Side-chain replacements in an antibody Fv modelled against bacterial ribosomal protein uS5

Target, small ribosomal subunit protein uS5: MEINRDEFKEVVVNIGRVTKVVKGGRRFRFNALVVVGNKNGLVGFGLGKAKEVPDAIKKAVDDAFKNIIKVNVKGTTIAHDIEHKYNASKILLKPASEGTGVIAGGSARPVIELAGIKDILTKSLGSNNPYNVVRATIDALSRIKA

Starting Fv: VH: QVQLVQSGAEVKKPGSSVKVSCKASGYDVSYQPIHWVRQAPGQGLEWIGYIDSFDGNTEYNQKFKDKATITADESTNTAYMELSSLRSEDTAVYYCAREKNLILYWGQGTLVTVSS VL: DIQMTQSPSTLSASVGDRVTITCSASSSVYDVHWYQQKPGKAPKLLIYTTDKLESGVPARFSGSGSGTEFTLTISSLQPDDFATYYCHQSDPSLVTFGQGTKVEVK

The site spans target strands (Leu47, Lys49, His84, Tyr86), helices (Asp63, Tyr131, Arg135, Asp139, Arg143) and loops (Asn67, Asn87, Lys145). Numbering is sequential along each chain, and residues without a VH or VL label belong to the target. All structures and binding effects are computed, not measured. Each mutant is compared with the parent, the best design so far.

With VH Leu102→Lys and VL Ser90→Trp, computed binding goes down sharply. In CDR-H3, the leucine lies against His84, Asp139 and Arg143. Lysine hydrogen-bonds to His84 and forms a salt bridge with Asp139 but leaves Arg143, while the CDR-L3 tryptophan only grazes the target. VL Asp91 also loses its bond to His84. The new charge pair apparently cannot offset the disturbance.

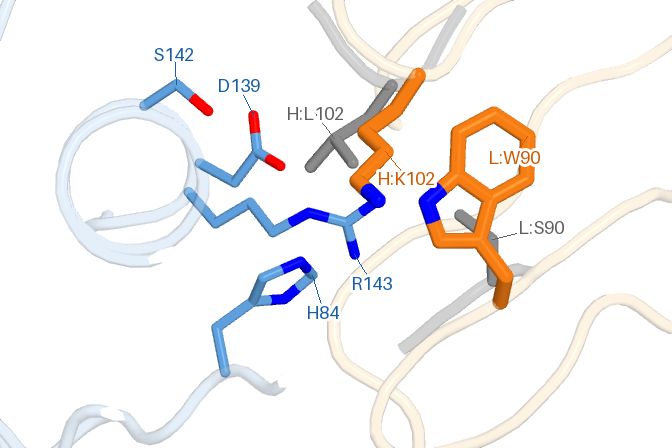
VH Leu102→Lys and VL Ser90→Trp near His84, Asp139 and Arg143, with old side chains gray, new ones orange and target residues blue. The close-ups each come from a single predicted structure, whose polar contacts are dashed; the text counts only contacts that most of the models share.

VH Asp55→Thr with VH Asn101→Tyr lowers computed binding. The CDR-H2 threonine keeps contact with Tyr131 and adds a hydrogen bond to Asn87. In CDR-H3, tyrosine turns a glancing contact into packing with Asn67, Ile69 and Ile138, and bonds to the Asn67 backbone. These added contacts leave the decline unexplained.

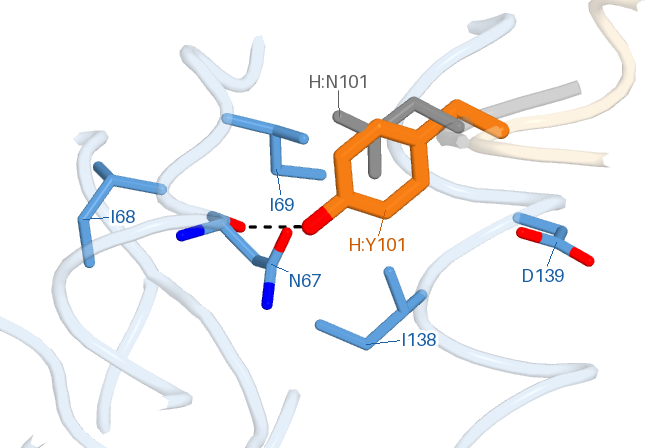
VH Asn101→Tyr beside Asn67, Ile69 and Ile138.

For VL Asp91→Tyr, computed binding goes down steeply, and the complex cannot be modelled reliably. The CDR-L3 aspartate hydrogen-bonds to His84 and forms a salt bridge with Arg143. A bulky, neutral ring cannot supply that charge pairing, which probably contributes to the loss.

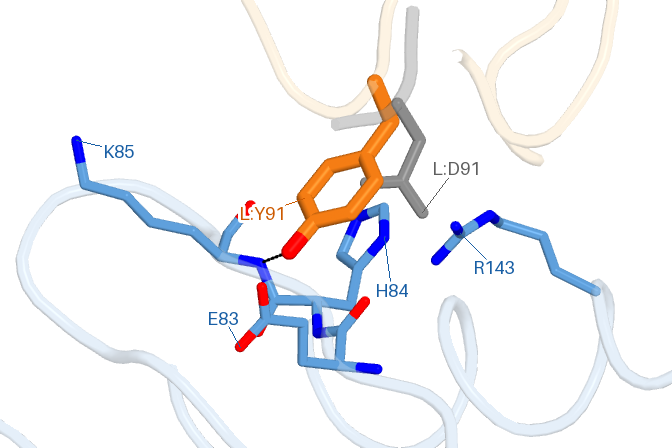
VL Asp91→Tyr near His84 and Arg143.

Replacing VL Tyr30→Thr and VL Asp31→Ile makes computed binding go up, and this mutant becomes the parent. The CDR-L1 loop gives up contacts with Ile82 and the Glu83 backbone, plus a salt bridge to Lys145. Instead, threonine hydrogen-bonds to Arg143 and touches Lys145, while isoleucine rests against Arg143. VL Asp91 leaves His84 but keeps its salt bridge. Compact, branched side chains may fit better around the long arginine, though neither replacement is isolated.

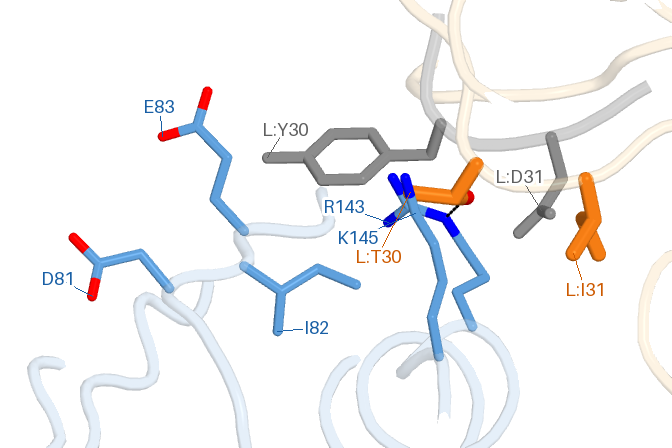
VL Tyr30→Thr and VL Asp31→Ile near Ile82, Arg143 and Lys145.

VH Asp52→Gln plus VL Pro92→Asp brings a large fall in computed binding, with no dependable placement of the Fv. The CDR-H2 aspartate hydrogen-bonds to both Tyr86 and Tyr131, an arrangement that longer, neutral glutamine may not reproduce. The CDR-L3 proline has no consistent contact here, but replacing it could alter the loop.

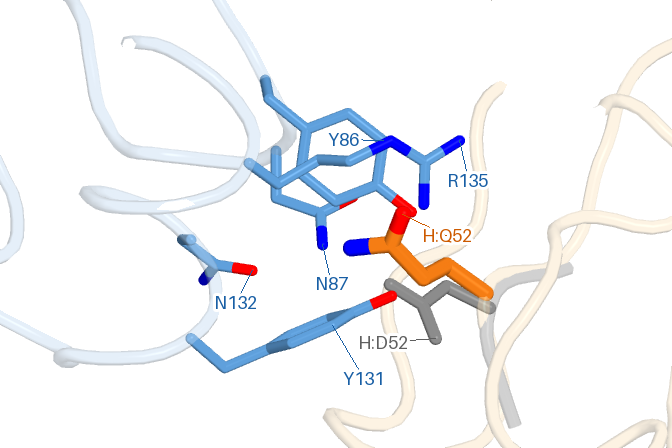
VH Asp52→Gln laid onto the parent's pose near Tyr86 and Tyr131.

When VH Leu102→Ser accompanies VL Thr30→Tyr, computed binding goes down markedly and the binding mode becomes uncertain. Serine offers little of leucine's surface to His84, Asp139 and Arg143. The tyrosine removes the threonine that bonds to Arg143, and now has an isoleucine neighbor, unlike at the start. Either replacement could be responsible.

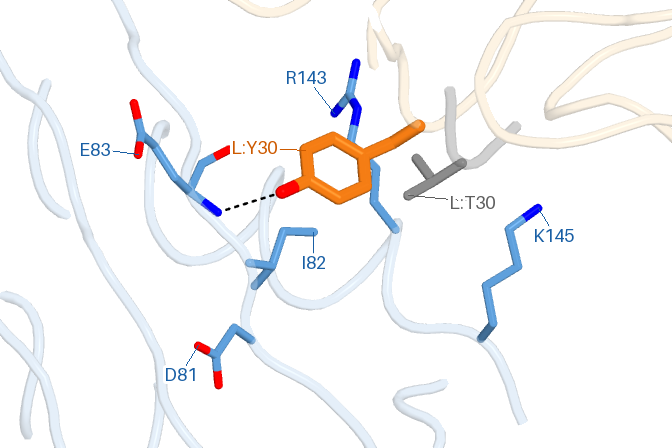
VL Thr30→Tyr near Ile82, Arg143 and Lys145.

The pair VH Tyr31→Asp and VL Thr30→Tyr sends computed binding far down, leaving no trustworthy model. In CDR-H1, the parent's tyrosine covers Leu47, Gly48, Lys49 and Asp63 and bonds to the Lys49 backbone. Aspartate might be repelled by Asp63, but VL Tyr30, shared with the previous mutant, could also account for the loss.

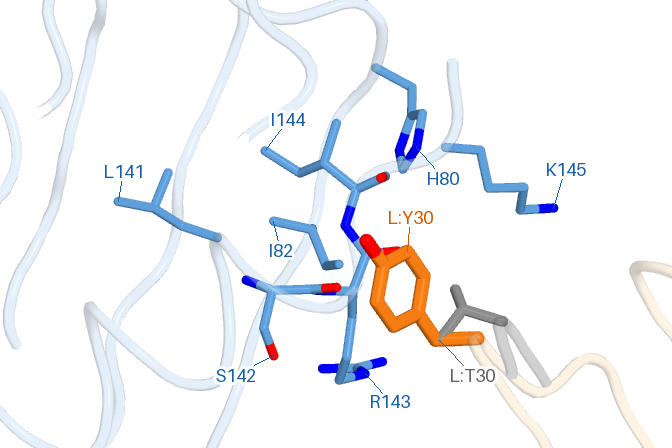
VL Thr30→Tyr laid onto the parent's pose near Ile82, Arg143 and Lys145.

With VH Asp55→Gly and VH Leu102→Phe, computed binding drops heavily. Glycine retains only slight contact with Tyr131, and phenylalanine meets Asp139 but not His84 or Arg143. VH Lys100 loses its bond to the Lys66 backbone, although VH Asn57 gains one to Asn132. Hydrophobicity alone may not reproduce leucine's fit, but the glycine confounds that reading.

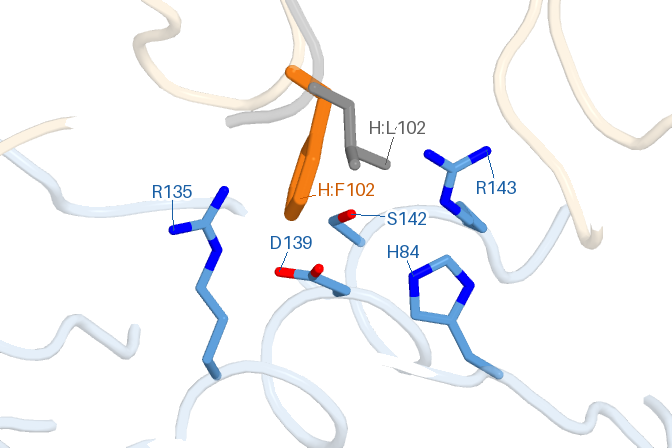
VH Leu102→Phe among His84, Asp139 and Arg143.

Combining VH Pro33→Ser with VL Asp91→Ala takes computed binding well below the parent's, and the pose is unresolved. The CDR-H1 proline sits against Tyr86 and Arg135, and serine offers less nonpolar surface. Alanine, like the earlier tyrosine, cannot form the Arg143 salt bridge, so lost charge is a plausible common cause.

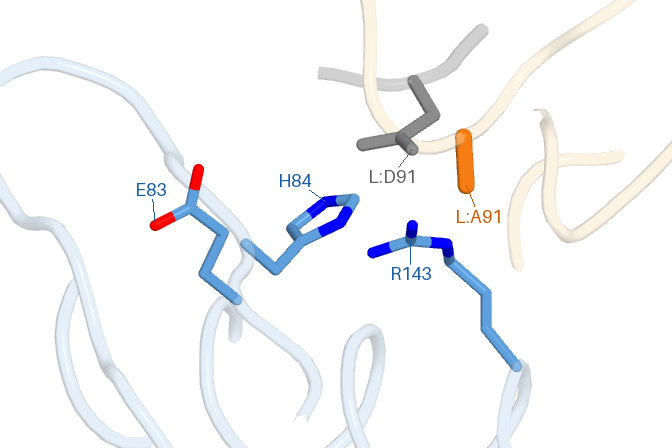
VL Asp91→Ala laid onto the parent's pose near His84 and Arg143.

VH Tyr31→Phe leaves computed binding essentially unchanged, and the parent is kept. The ring still covers Leu47, Gly48, Lys49 and Asp63. The bond to the Lys49 backbone disappears, while the residue's own backbone bonds to Arg135. The hydroxyl therefore seems dispensable.

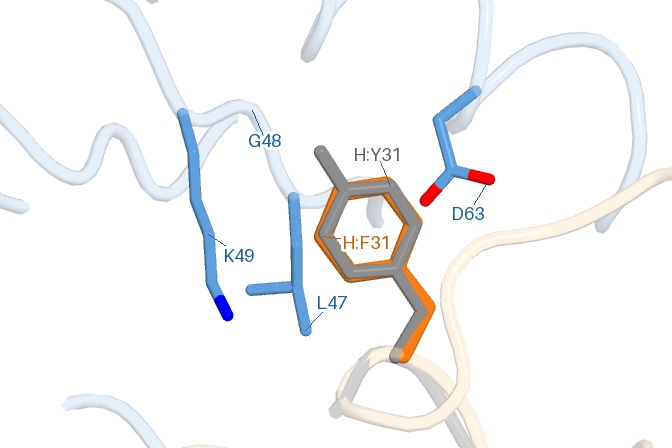
VH Tyr31→Phe against Leu47, Gly48, Lys49 and Asp63.

After VH Asp52→Gly and VH Asp55→Arg, computed binding goes down greatly, and no reliable complex emerges. Glycine cannot make the side-chain bonds to Tyr86 and Tyr131, and arginine puts a long, positive group where aspartate touches Tyr131. Removing both acids may suit this arginine- and lysine-bearing surface poorly.

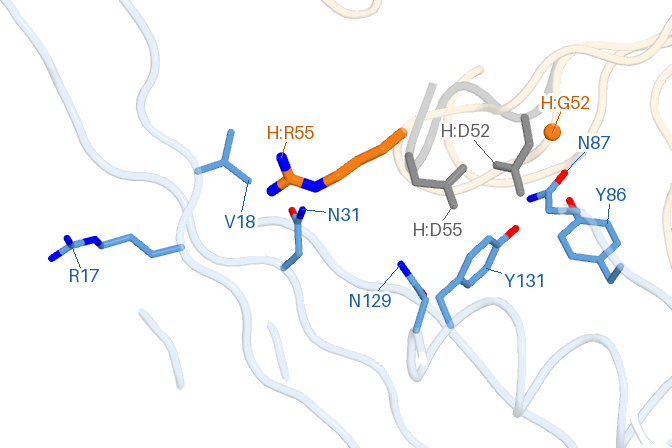
VH Asp52→Gly and VH Asp55→Arg laid onto the parent's pose near Tyr86, Asn87 and Tyr131.

VH Tyr50→Asp together with VH Asn101→Glu causes a steep decline in computed binding, without a credible pose. The CDR-H2 tyrosine hydrogen-bonds to Asn87, whereas the asparagine only brushes Asn67 and Ile69. Two added acids may be costly to bury, particularly with VH Glu99 already close to the like-charged Asp139.

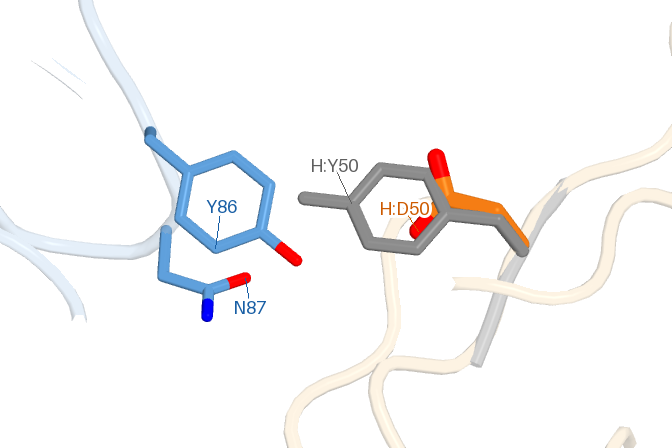
VH Tyr50→Asp laid onto the parent's pose near Tyr86 and Asn87.

With VH Tyr31→Asn, computed binding goes up, giving a new parent. A hydrogen bond to the Leu47 backbone takes the place of the ring's broad contact and its bond to the Lys49 backbone. VH Ser30 releases Lys49 and VH Pro33 leaves Tyr86, while VH Lys100 gains contact with Asn67. Given that phenylalanine changes little, a small, neutral amide seems to suit this strand better than a ring.

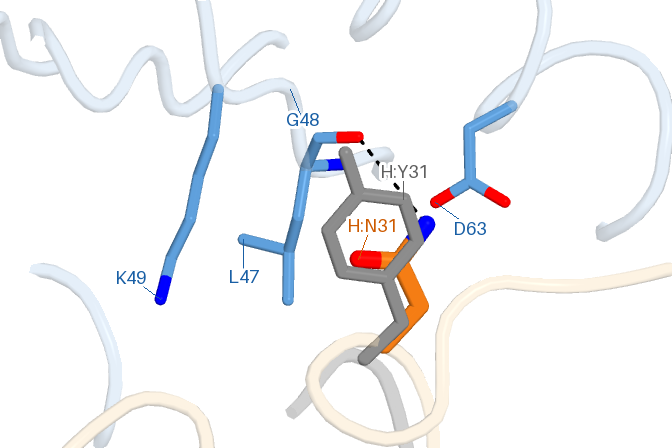
VH Tyr31→Asn beside Leu47, Lys49 and Asp63.

For VH Pro33→Ile with VH Phe54→Val, computed binding goes down severely and the Fv's position is uncertain. The proline contacts Arg135, and the CDR-H2 phenylalanine spans target Asn31, Leu47, Lys49 and Tyr131. Valine is probably too short to cover that patch, and isoleucine may reshape CDR-H1.

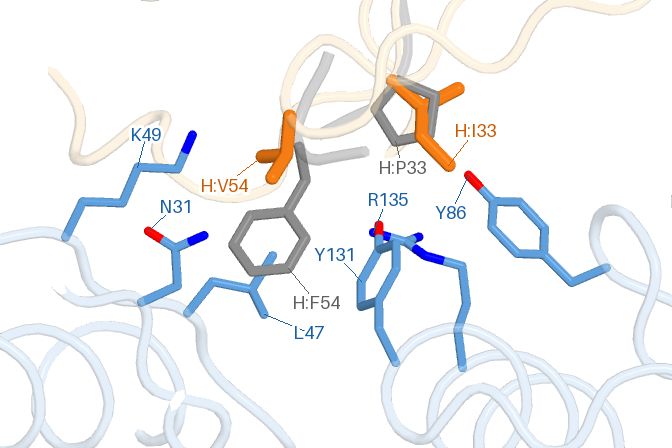
VH Phe54→Val and VH Pro33→Ile laid onto the parent's pose near Leu47, Tyr131 and Arg135.

VH Tyr50→Met and VL Pro92→Gly raise computed binding, and both are retained. Methionine gives up the Asn87 hydrogen bond and only skims Tyr86. Glycine loses the contacts that proline makes with His84 and Lys85 in this parent. Elsewhere, VH Asn101 settles against Ile69. The local contacts do not explain the gain, though added flexibility might let the loops seat better.

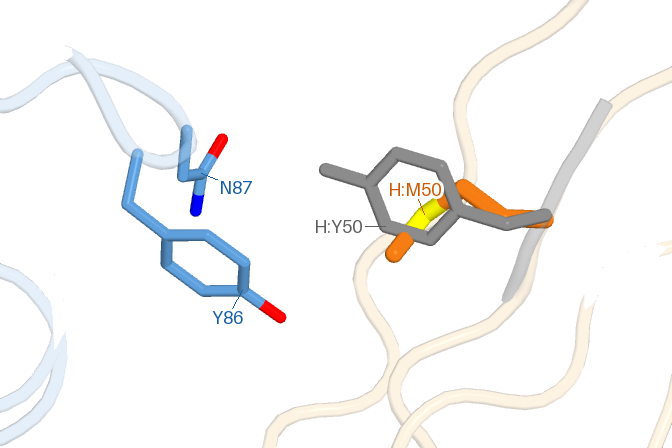
VH Tyr50→Met near Tyr86 and Asn87.

The best design carries VH Asn31 and Met50 with VL Thr30, Ile31 and Gly92. Its computed binding is far above that of the starting Fv, and its interface is confidently modelled, with VH Asn31 also hydrogen-bonding to Asp63.

Final Fv: VH: QVQLVQSGAEVKKPGSSVKVSCKASGYDVSNQPIHWVRQAPGQGLEWIGMIDSFDGNTEYNQKFKDKATITADESTNTAYMELSSLRSEDTAVYYCAREKNLILYWGQGTLVTVSS VL: DIQMTQSPSTLSASVGDRVTITCSASSSVTIVHWYQQKPGKAPKLLIYTTDKLESGVPARFSGSGSGTEFTLTISSLQPDDFATYYCHQSDGSLVTFGQGTKVEVK

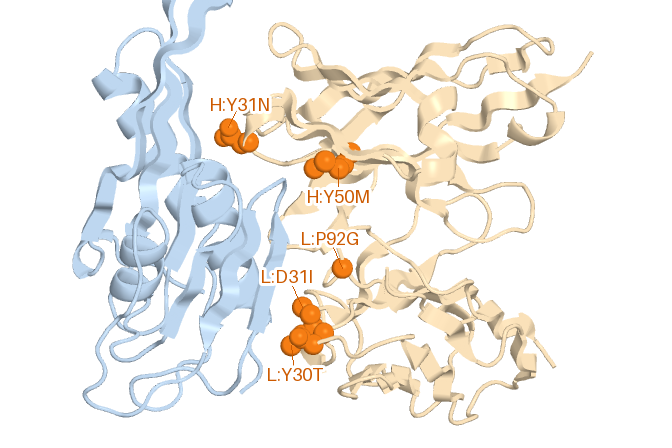
The final complex, with the target pale blue, the Fv pale orange and side chains that differ from the start shown as orange spheres.

The predictions favor surrounding Arg143 with an acid at VL 91, compact branched residues at VL 30 and 31, and leucine at VH 102. Across the site, they favor a small neutral amide at VH 31 for the Leu47 backbone and Asp63, aspartate at VH 52 for Tyr86 and Tyr131, an aromatic ring at VH 54, and proline at VH 33 against Arg135. Methionine at VH 50 and glycine at VL 92 are supported as a pair.

The predictions most directly disfavor replacing VL Asp91. Replacing VH Leu102, Asp52, Pro33 or Phe54, or adding acids at VH 31, 50 or 101, also looks unfavorable, although that evidence comes only from double mutants. Extra contacts alone do not ensure better computed binding.